# Exploring a minibinder for YciH, swap by swap

The surface this binder covers combines a positively charged stretch of helix, a glycine-rich loop with exposed backbone, and neighboring strands. It belongs to the stress response translation initiation inhibitor YciH from a Planctomycetota bacterium. All structures and binding effects here are computed predictions, with none measured in a laboratory.

The target sequence: MGIVWDSESGQACPLCRRPVKSCRCVRTPVQPDTDGIVRLRIEKGGRKGKTVTVVTGLPVDGLRDLVKALKKRCGTGGSVKDTQVEFQGDHRDVIRAELVQRGLIVRG

The 68-residue starting binder: PPPFDPGDMELFNDVADEVFADMGVKPVTDDLENRLEKTFYREMPEPENLEEYKRLMRKALRKVLGLD

Structure prediction before any mutation:
């Protein structure tokens, strides 16, 4: 073989099309494969009983940009944790409004 | 190692405690911390690394306290 390069060297991730060794897709999906409904709930997980708004069922596509927009709209921290997204404080009304505006079905 | 996450709540708590201590501020209630958080996430650019994160949080706290 005189040619040592090709357009797809080795294994490529079927989701992001990057080489597997540089792929950062999580093996466990962020969103579940459920009924397509985004769900909101409140958990107490912070210092001094501070609340956390937990969001499940969000689509994977564009999730990073969505979380960024939600952090700014809420004026709080927020990040993806395994299979859910968490925001500091109780922001269910603000989060619901933003998600509905984006065409998502929201419960909670 | 996890990527830098400017939205991480533990990072916020750790850096806010550091910045409060450095500036000699003790938040007796949650009000100061809440105003800092809102100012930091709404009014500051999103930091690209920990060094910028700390700098921007100090800037946000000064703004909340009326020092800048």
């Amino acid at each position: 073989m005189g040619i040592v390069w090709d357009s797809e060297s080795g294994q490529a991730c079927p989701l992001c099309r990057r080489p597997v060794k540089s792929c950062r897709c999580v093996r466990t999906p962020v969103q579940p494969d459920t009924d397509g409904i985004v769900r909101l709930r409140i958990e107490k997980g912070g210092r001094k009983g501070k609340t956390v708004t937990v969001v499940t069922g969000l689509p994977v596509d564009g999730l990073r940009d969505l979380v960024k927009a939600l952090k700014k709209r809420c004026g709080t921290g927020g990040s993806v944790k395994d299979t859910q997204v968490e925001f500091q404080g109780d922001h269910r009304d603000v989060i619901r409004a933003e998600l509905v505006q984006r065409g998502l079905i929201v419960r909670g | 190692p996890p990527p830098f996450d400017p939205g991480d709540m533990e990072l916020f708590n750790d850096v806010a405690d550091e910045v409060f201590a450095d500036m000699g501020v003790k938040p007796v209630t949650d009000d100061l911390e809440n105003r800092l958080e809102k100012t930091f996430y709404r009014e500051m650019p999103e930091p690209e690394n920990l060094e910028e994160y700390k700098r921007l949080m100090r800037k946000a706290l000064r703004k909340v306290l009326g020092l800048d």

Initially, binder Gly7 makes a backbone-to-backbone hydrogen bond with target Gly78, while the binder's second helix lies across target Gly75, Thr76 and Gly77. Each mutant makes one swap in the working design, the best binder so far.

## D8W

Would D8W bind less well than the starting design? Yes, it is predicted to. Binder loop residue Asp8 only grazes target Gly78, Ser79 and Lys81. Tryptophan leaves the binder's placement uncertain, perhaps because a negative charge near that lysine helps.

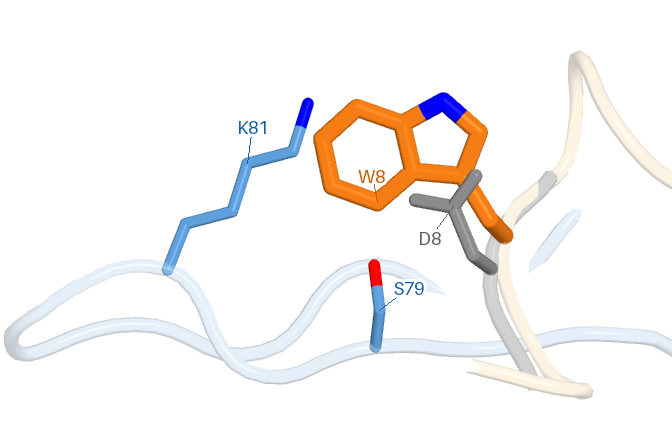
D8W near target Ser79 and Lys81, with the old side chain gray, the new one orange and target residues blue. Dashes in these pictures mark polar contacts in a single prediction; the text follows the consensus of the predictions, so the two can differ.

## E46I

Is binding preserved with E46I? No, predicted binding drops sharply. Binder loop residue Glu46 forms salt bridges with target Lys68 and Lys71. Isoleucine cannot pair with either charge, which probably explains why no convincing complex emerges.

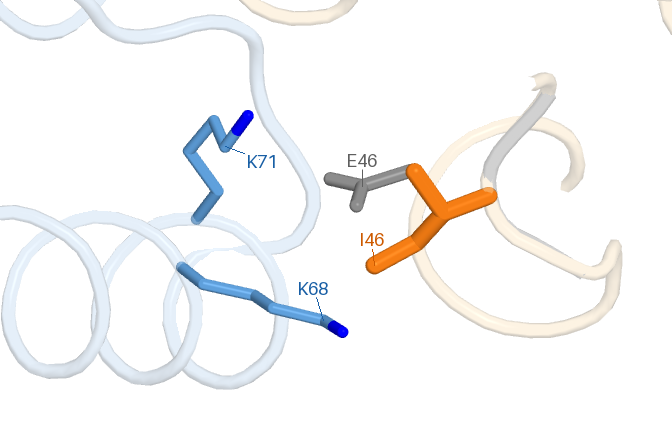
E46I laid onto the earlier design's pose, beside target Lys68 and Lys71.

## R42M

What should R42M do to binding? Weaken it, according to the prediction. On the binder's second helix, Arg42 hydrogen-bonds to the backbone of target Arg73 and rests against target Gly75. Methionine keeps a long chain but loses the polar tip, and the docking becomes uncertain.

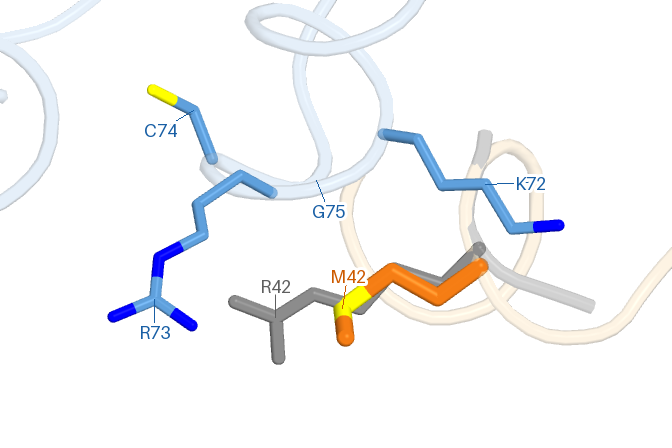
R42M beside target Lys72, Arg73, Cys74 and Gly75.

## R42E

Does R42E bind more tightly? No, modelled binding is far weaker, with no reliable arrangement. Like methionine, glutamate lacks arginine's side-chain hydrogen-bond donors. Its negative charge may also repel backbone oxygens at the end of the target's helix.

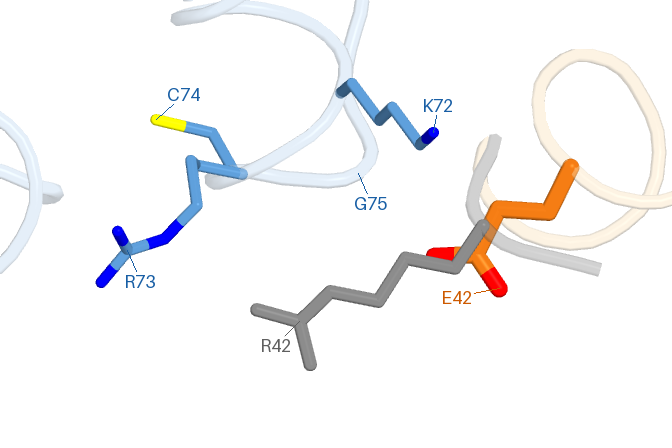
R42E with target residues Lys72 through Gly75.

## K38N

Would K38N bind less well? Yes, the prediction is weaker. Lys38, on the binder's second helix, only brushes target Gly75, yet asparagine leaves the complex in doubt. That faint contact does not explain the loss.

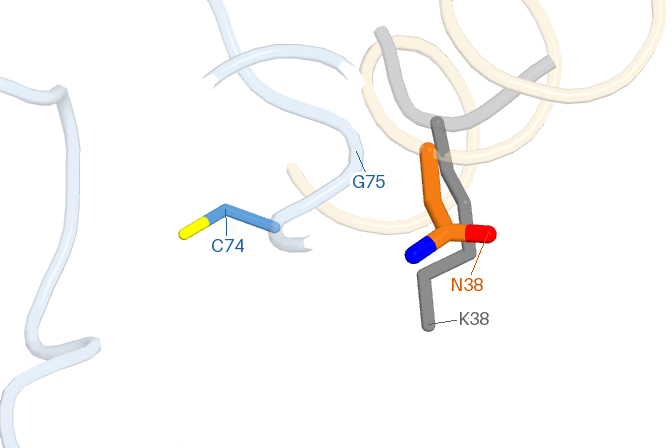
K38N near target Cys74 and Gly75.

## P3E

Does binding survive P3E? Yes, it is predicted to be essentially preserved. Neither residue has a steady target contact from the binder's opening loop. Elsewhere, binder Glu33 loses its salt bridge to target Lys50 at no evident cost. The working design keeps proline.

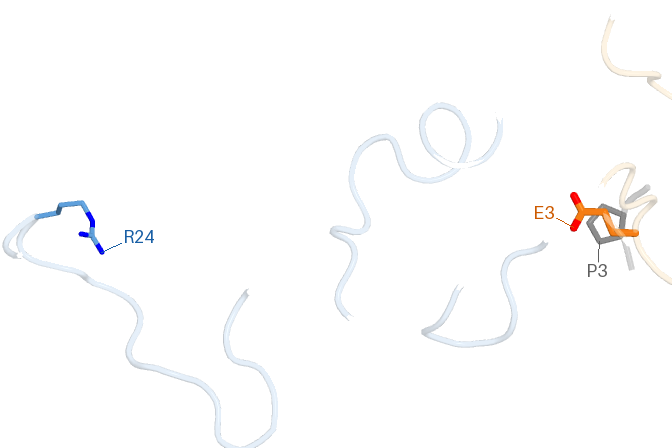
P3E shown with target Arg24.

## P6K

What effect should we expect from P6K? Probably weaker binding. Binder loop residue Pro6 lightly touches target Lys71. Lysine gives no dependable placement, possibly because the loop relies on proline's rigidity.

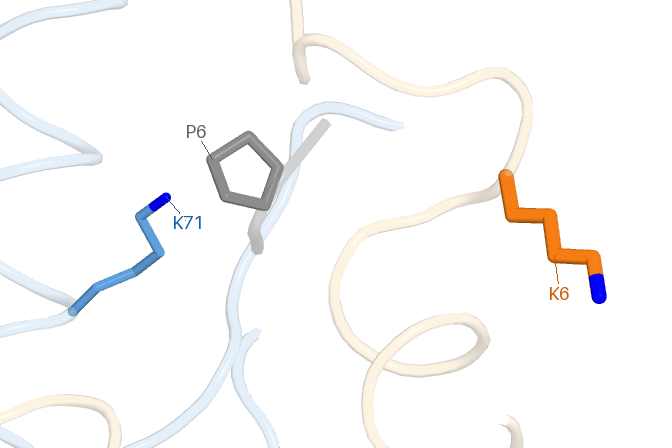
P6K laid onto the earlier design's pose, near target Lys71.

## D8A

Does D8A tighten binding? No, computed binding weakens and the fit is uncertain. Small alanine and bulky tryptophan both fall short, suggesting that aspartate itself matters, through its charge near target Lys81 or its influence on loop shape.

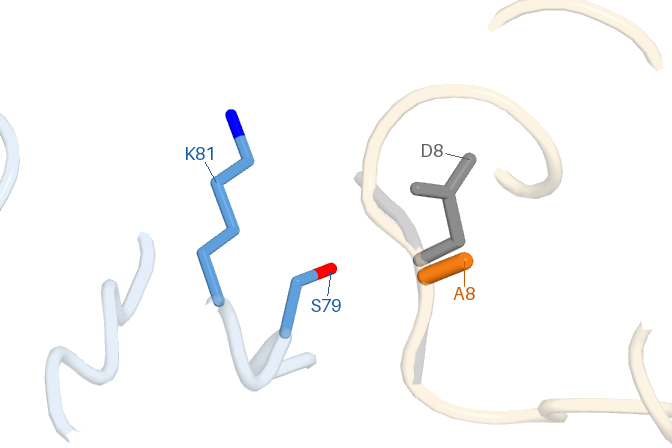
D8A beside target Ser79 and Lys81.

## P6I

Would P6I bind less well? Yes, far less well in the prediction, with no clear docking. Isoleucine is uncharged, so repulsion from target Lys71 cannot explain both swaps here. Losing proline's backbone constraint plausibly could.

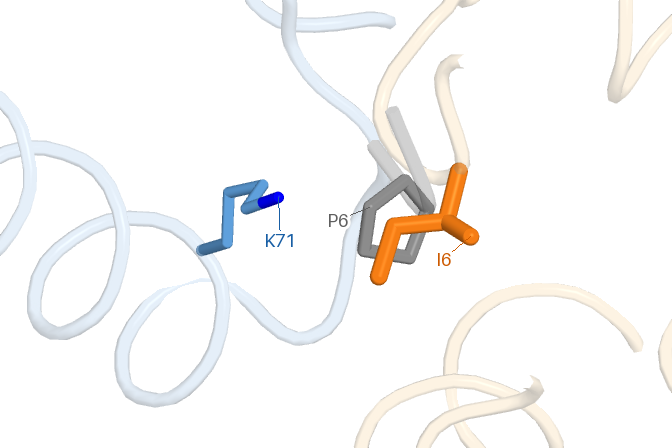
P6I next to target Lys71.

## Y41N

Is binding preserved with Y41N? No, it is predicted to fall steeply. From the binder's second helix, Tyr41 lies across target Gly75, Thr76 and Gly77. Glycines let a flat ring approach the backbone closely. Asparagine probably cannot cover that surface, and no trustworthy complex results.

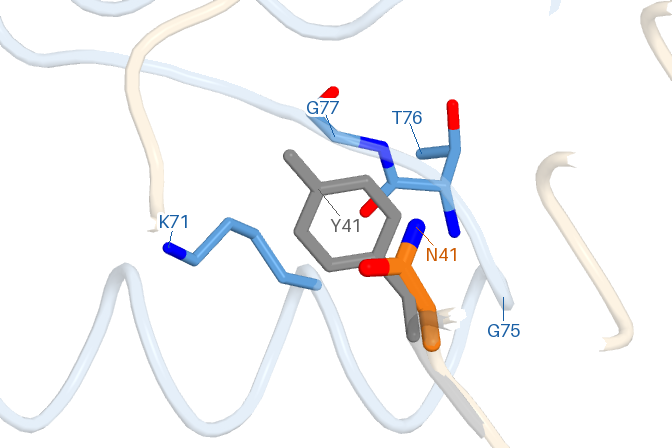
Y41N with target Lys71, Gly75, Thr76 and Gly77.

## E46V

What would E46V do to binding? Weaken it greatly, the calculation suggests, leaving the binder's position unresolved. Like isoleucine, valine cannot replace the salt bridges to target Lys68 and Lys71, reinforcing the case for a negative charge here.

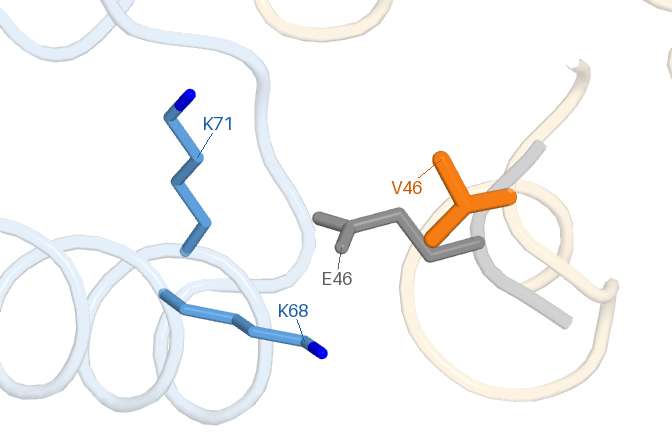
E46V near target Lys68 and Lys71.

## E33A

Does E33A bind more tightly? No, predicted binding is about the same, so the swap is not kept. Alanine on the binder's second helix removes the salt bridge to target Lys50, which again looks dispensable.

Elsewhere, binder Gly7 gains a backbone hydrogen bond to target Ser79, while binder Met9 loses its packing against target Glu86 and binder Arg42 loses its bond to target Arg73.

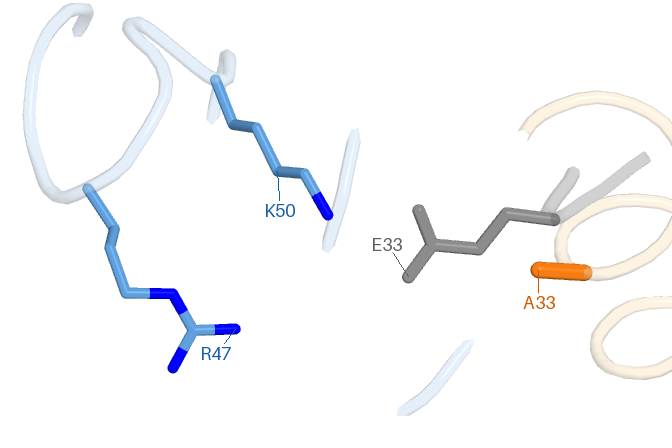
E33A shown with target Arg47 and Lys50.

## E33R

Would E33R bind less well? No, it is predicted to bind better, and it becomes the working design. Arginine gives up the bridge to target Lys50 and finds no steady partner, so its own contacts do not explain the gain.

The effect may be indirect. Binder Met9 trades packing against target Glu86 for Gly77, binder Glu37 gains a hydrogen bond to target Thr76, and binder Glu46 loses its bridge to target Lys68.

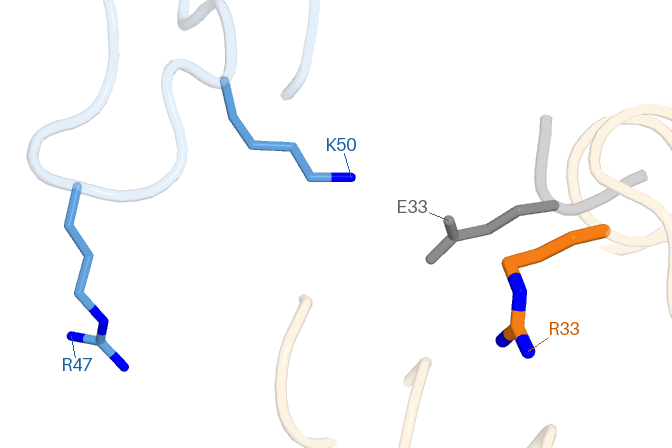
E33R shown with target Arg47 and Lys50.

## D5W

Is binding preserved when D5W is added? No, modelled binding is greatly reduced. Asp5, in the binder's opening loop, hydrogen-bonds to target Ser79. Tryptophan yields no credible placement, probably because it removes that bond's acceptor and adds considerable bulk.

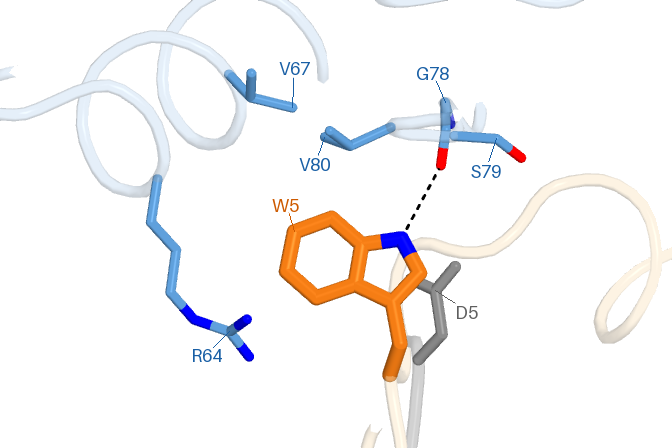
D5W with target Arg64, Val67, Gly78, Ser79 and Val80.

## E10D

What should we expect E10D to do to binding? Probably strengthen it, and the swap joins E33R in the working design. Glu10, on the binder's first helix, has no lasting target contact, whereas aspartate forms a salt bridge with target Arg47. The shorter side chain seems to position the same charge better.

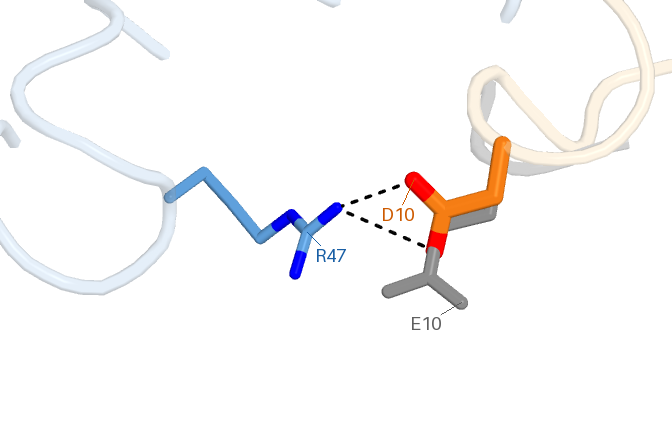
E10D beside target Arg47.

## E37L

Does E37L bind more tightly than the working design? Yes, the prediction is tighter, and this swap is carried forward too. On the binder's second helix, Glu37 both touches and hydrogen-bonds to target Thr76. Leucine keeps only the packing. It may suit threonine's methyl group while avoiding the cost of partly burying a charge.

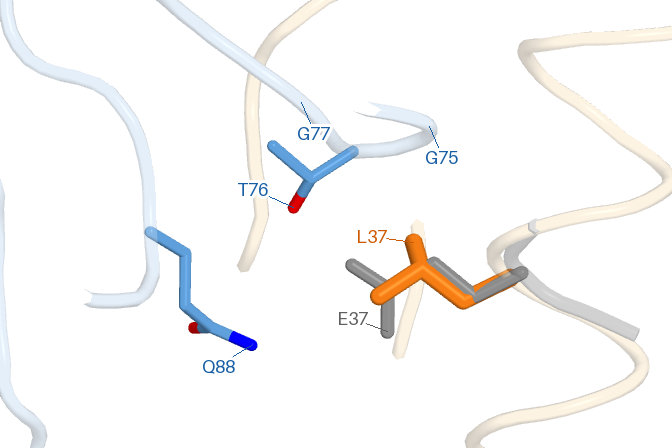
E37L with target Gly75, Thr76, Gly77 and Gln88.

## N13Y

Would N13Y bind less well? No, about as well in the prediction, and the working design keeps asparagine. Asn13, on the binder's first helix, has no steady target partner. Tyrosine reaches target Lys50 and Gln88 and hydrogen-bonds to the latter, but these added contacts bring no clear benefit.

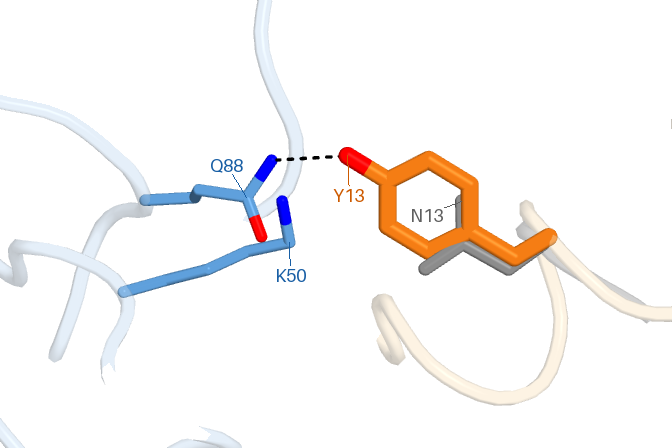
N13Y beside target Lys50 and Gln88.

## R33E

Is binding preserved when R33E restores the original glutamate? No, predicted binding is reduced, so arginine stays. Neither residue holds a target contact here, and the original bridge to target Lys50 does not return. The contacts leave this preference unexplained.

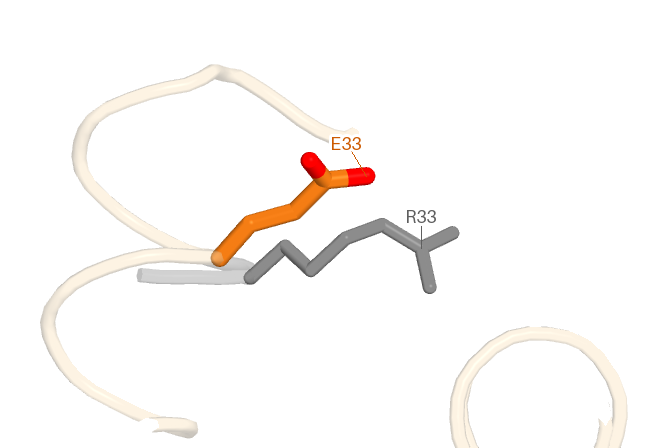
R33E, with no target residue close enough to be drawn.

## What this target wants from a binder

The best design overall is E10D+E33R+E37L, predicted to bind far better than the start, with a confidently modelled interface.

Its sequence: PPPFDPGDMDLFNDVADEVFADMGVKPVTDDLRNRLLKTFYREMPEPENLEEYKRLMRKALRKVLGLD

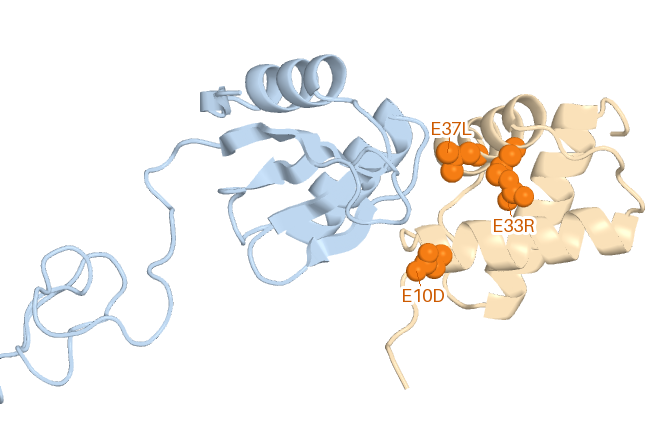
The final complex, with the target pale blue, the binder pale orange and the E10D+E33R+E37L side chains as orange spheres.

The predictions favor covering the target's Gly75–Gly77 loop with aromatic and nonpolar side chains, supplied by binder Tyr41, Leu37 and Met9. Beside them, binder Arg42 rests against target Gly75 and makes a backbone hydrogen bond with target Lys72.

Around that center, they favor well-placed acids: binder Asp10 for target Arg47, binder Glu46 for target Lys71, and binder Asp5 for target Ser79. The binder's Asp5–Asp8 stretch is best left intact, including Gly7 with its backbone bond to target Gly78. Binder Arg33 and Lys38 are also preferred, despite little or no direct contact.

The swaps most worth avoiding, judging by predicted losses, put nonpolar residues at binder position 46, an acid at 42, a small polar residue at 41, isoleucine at 6 or tryptophan at 5.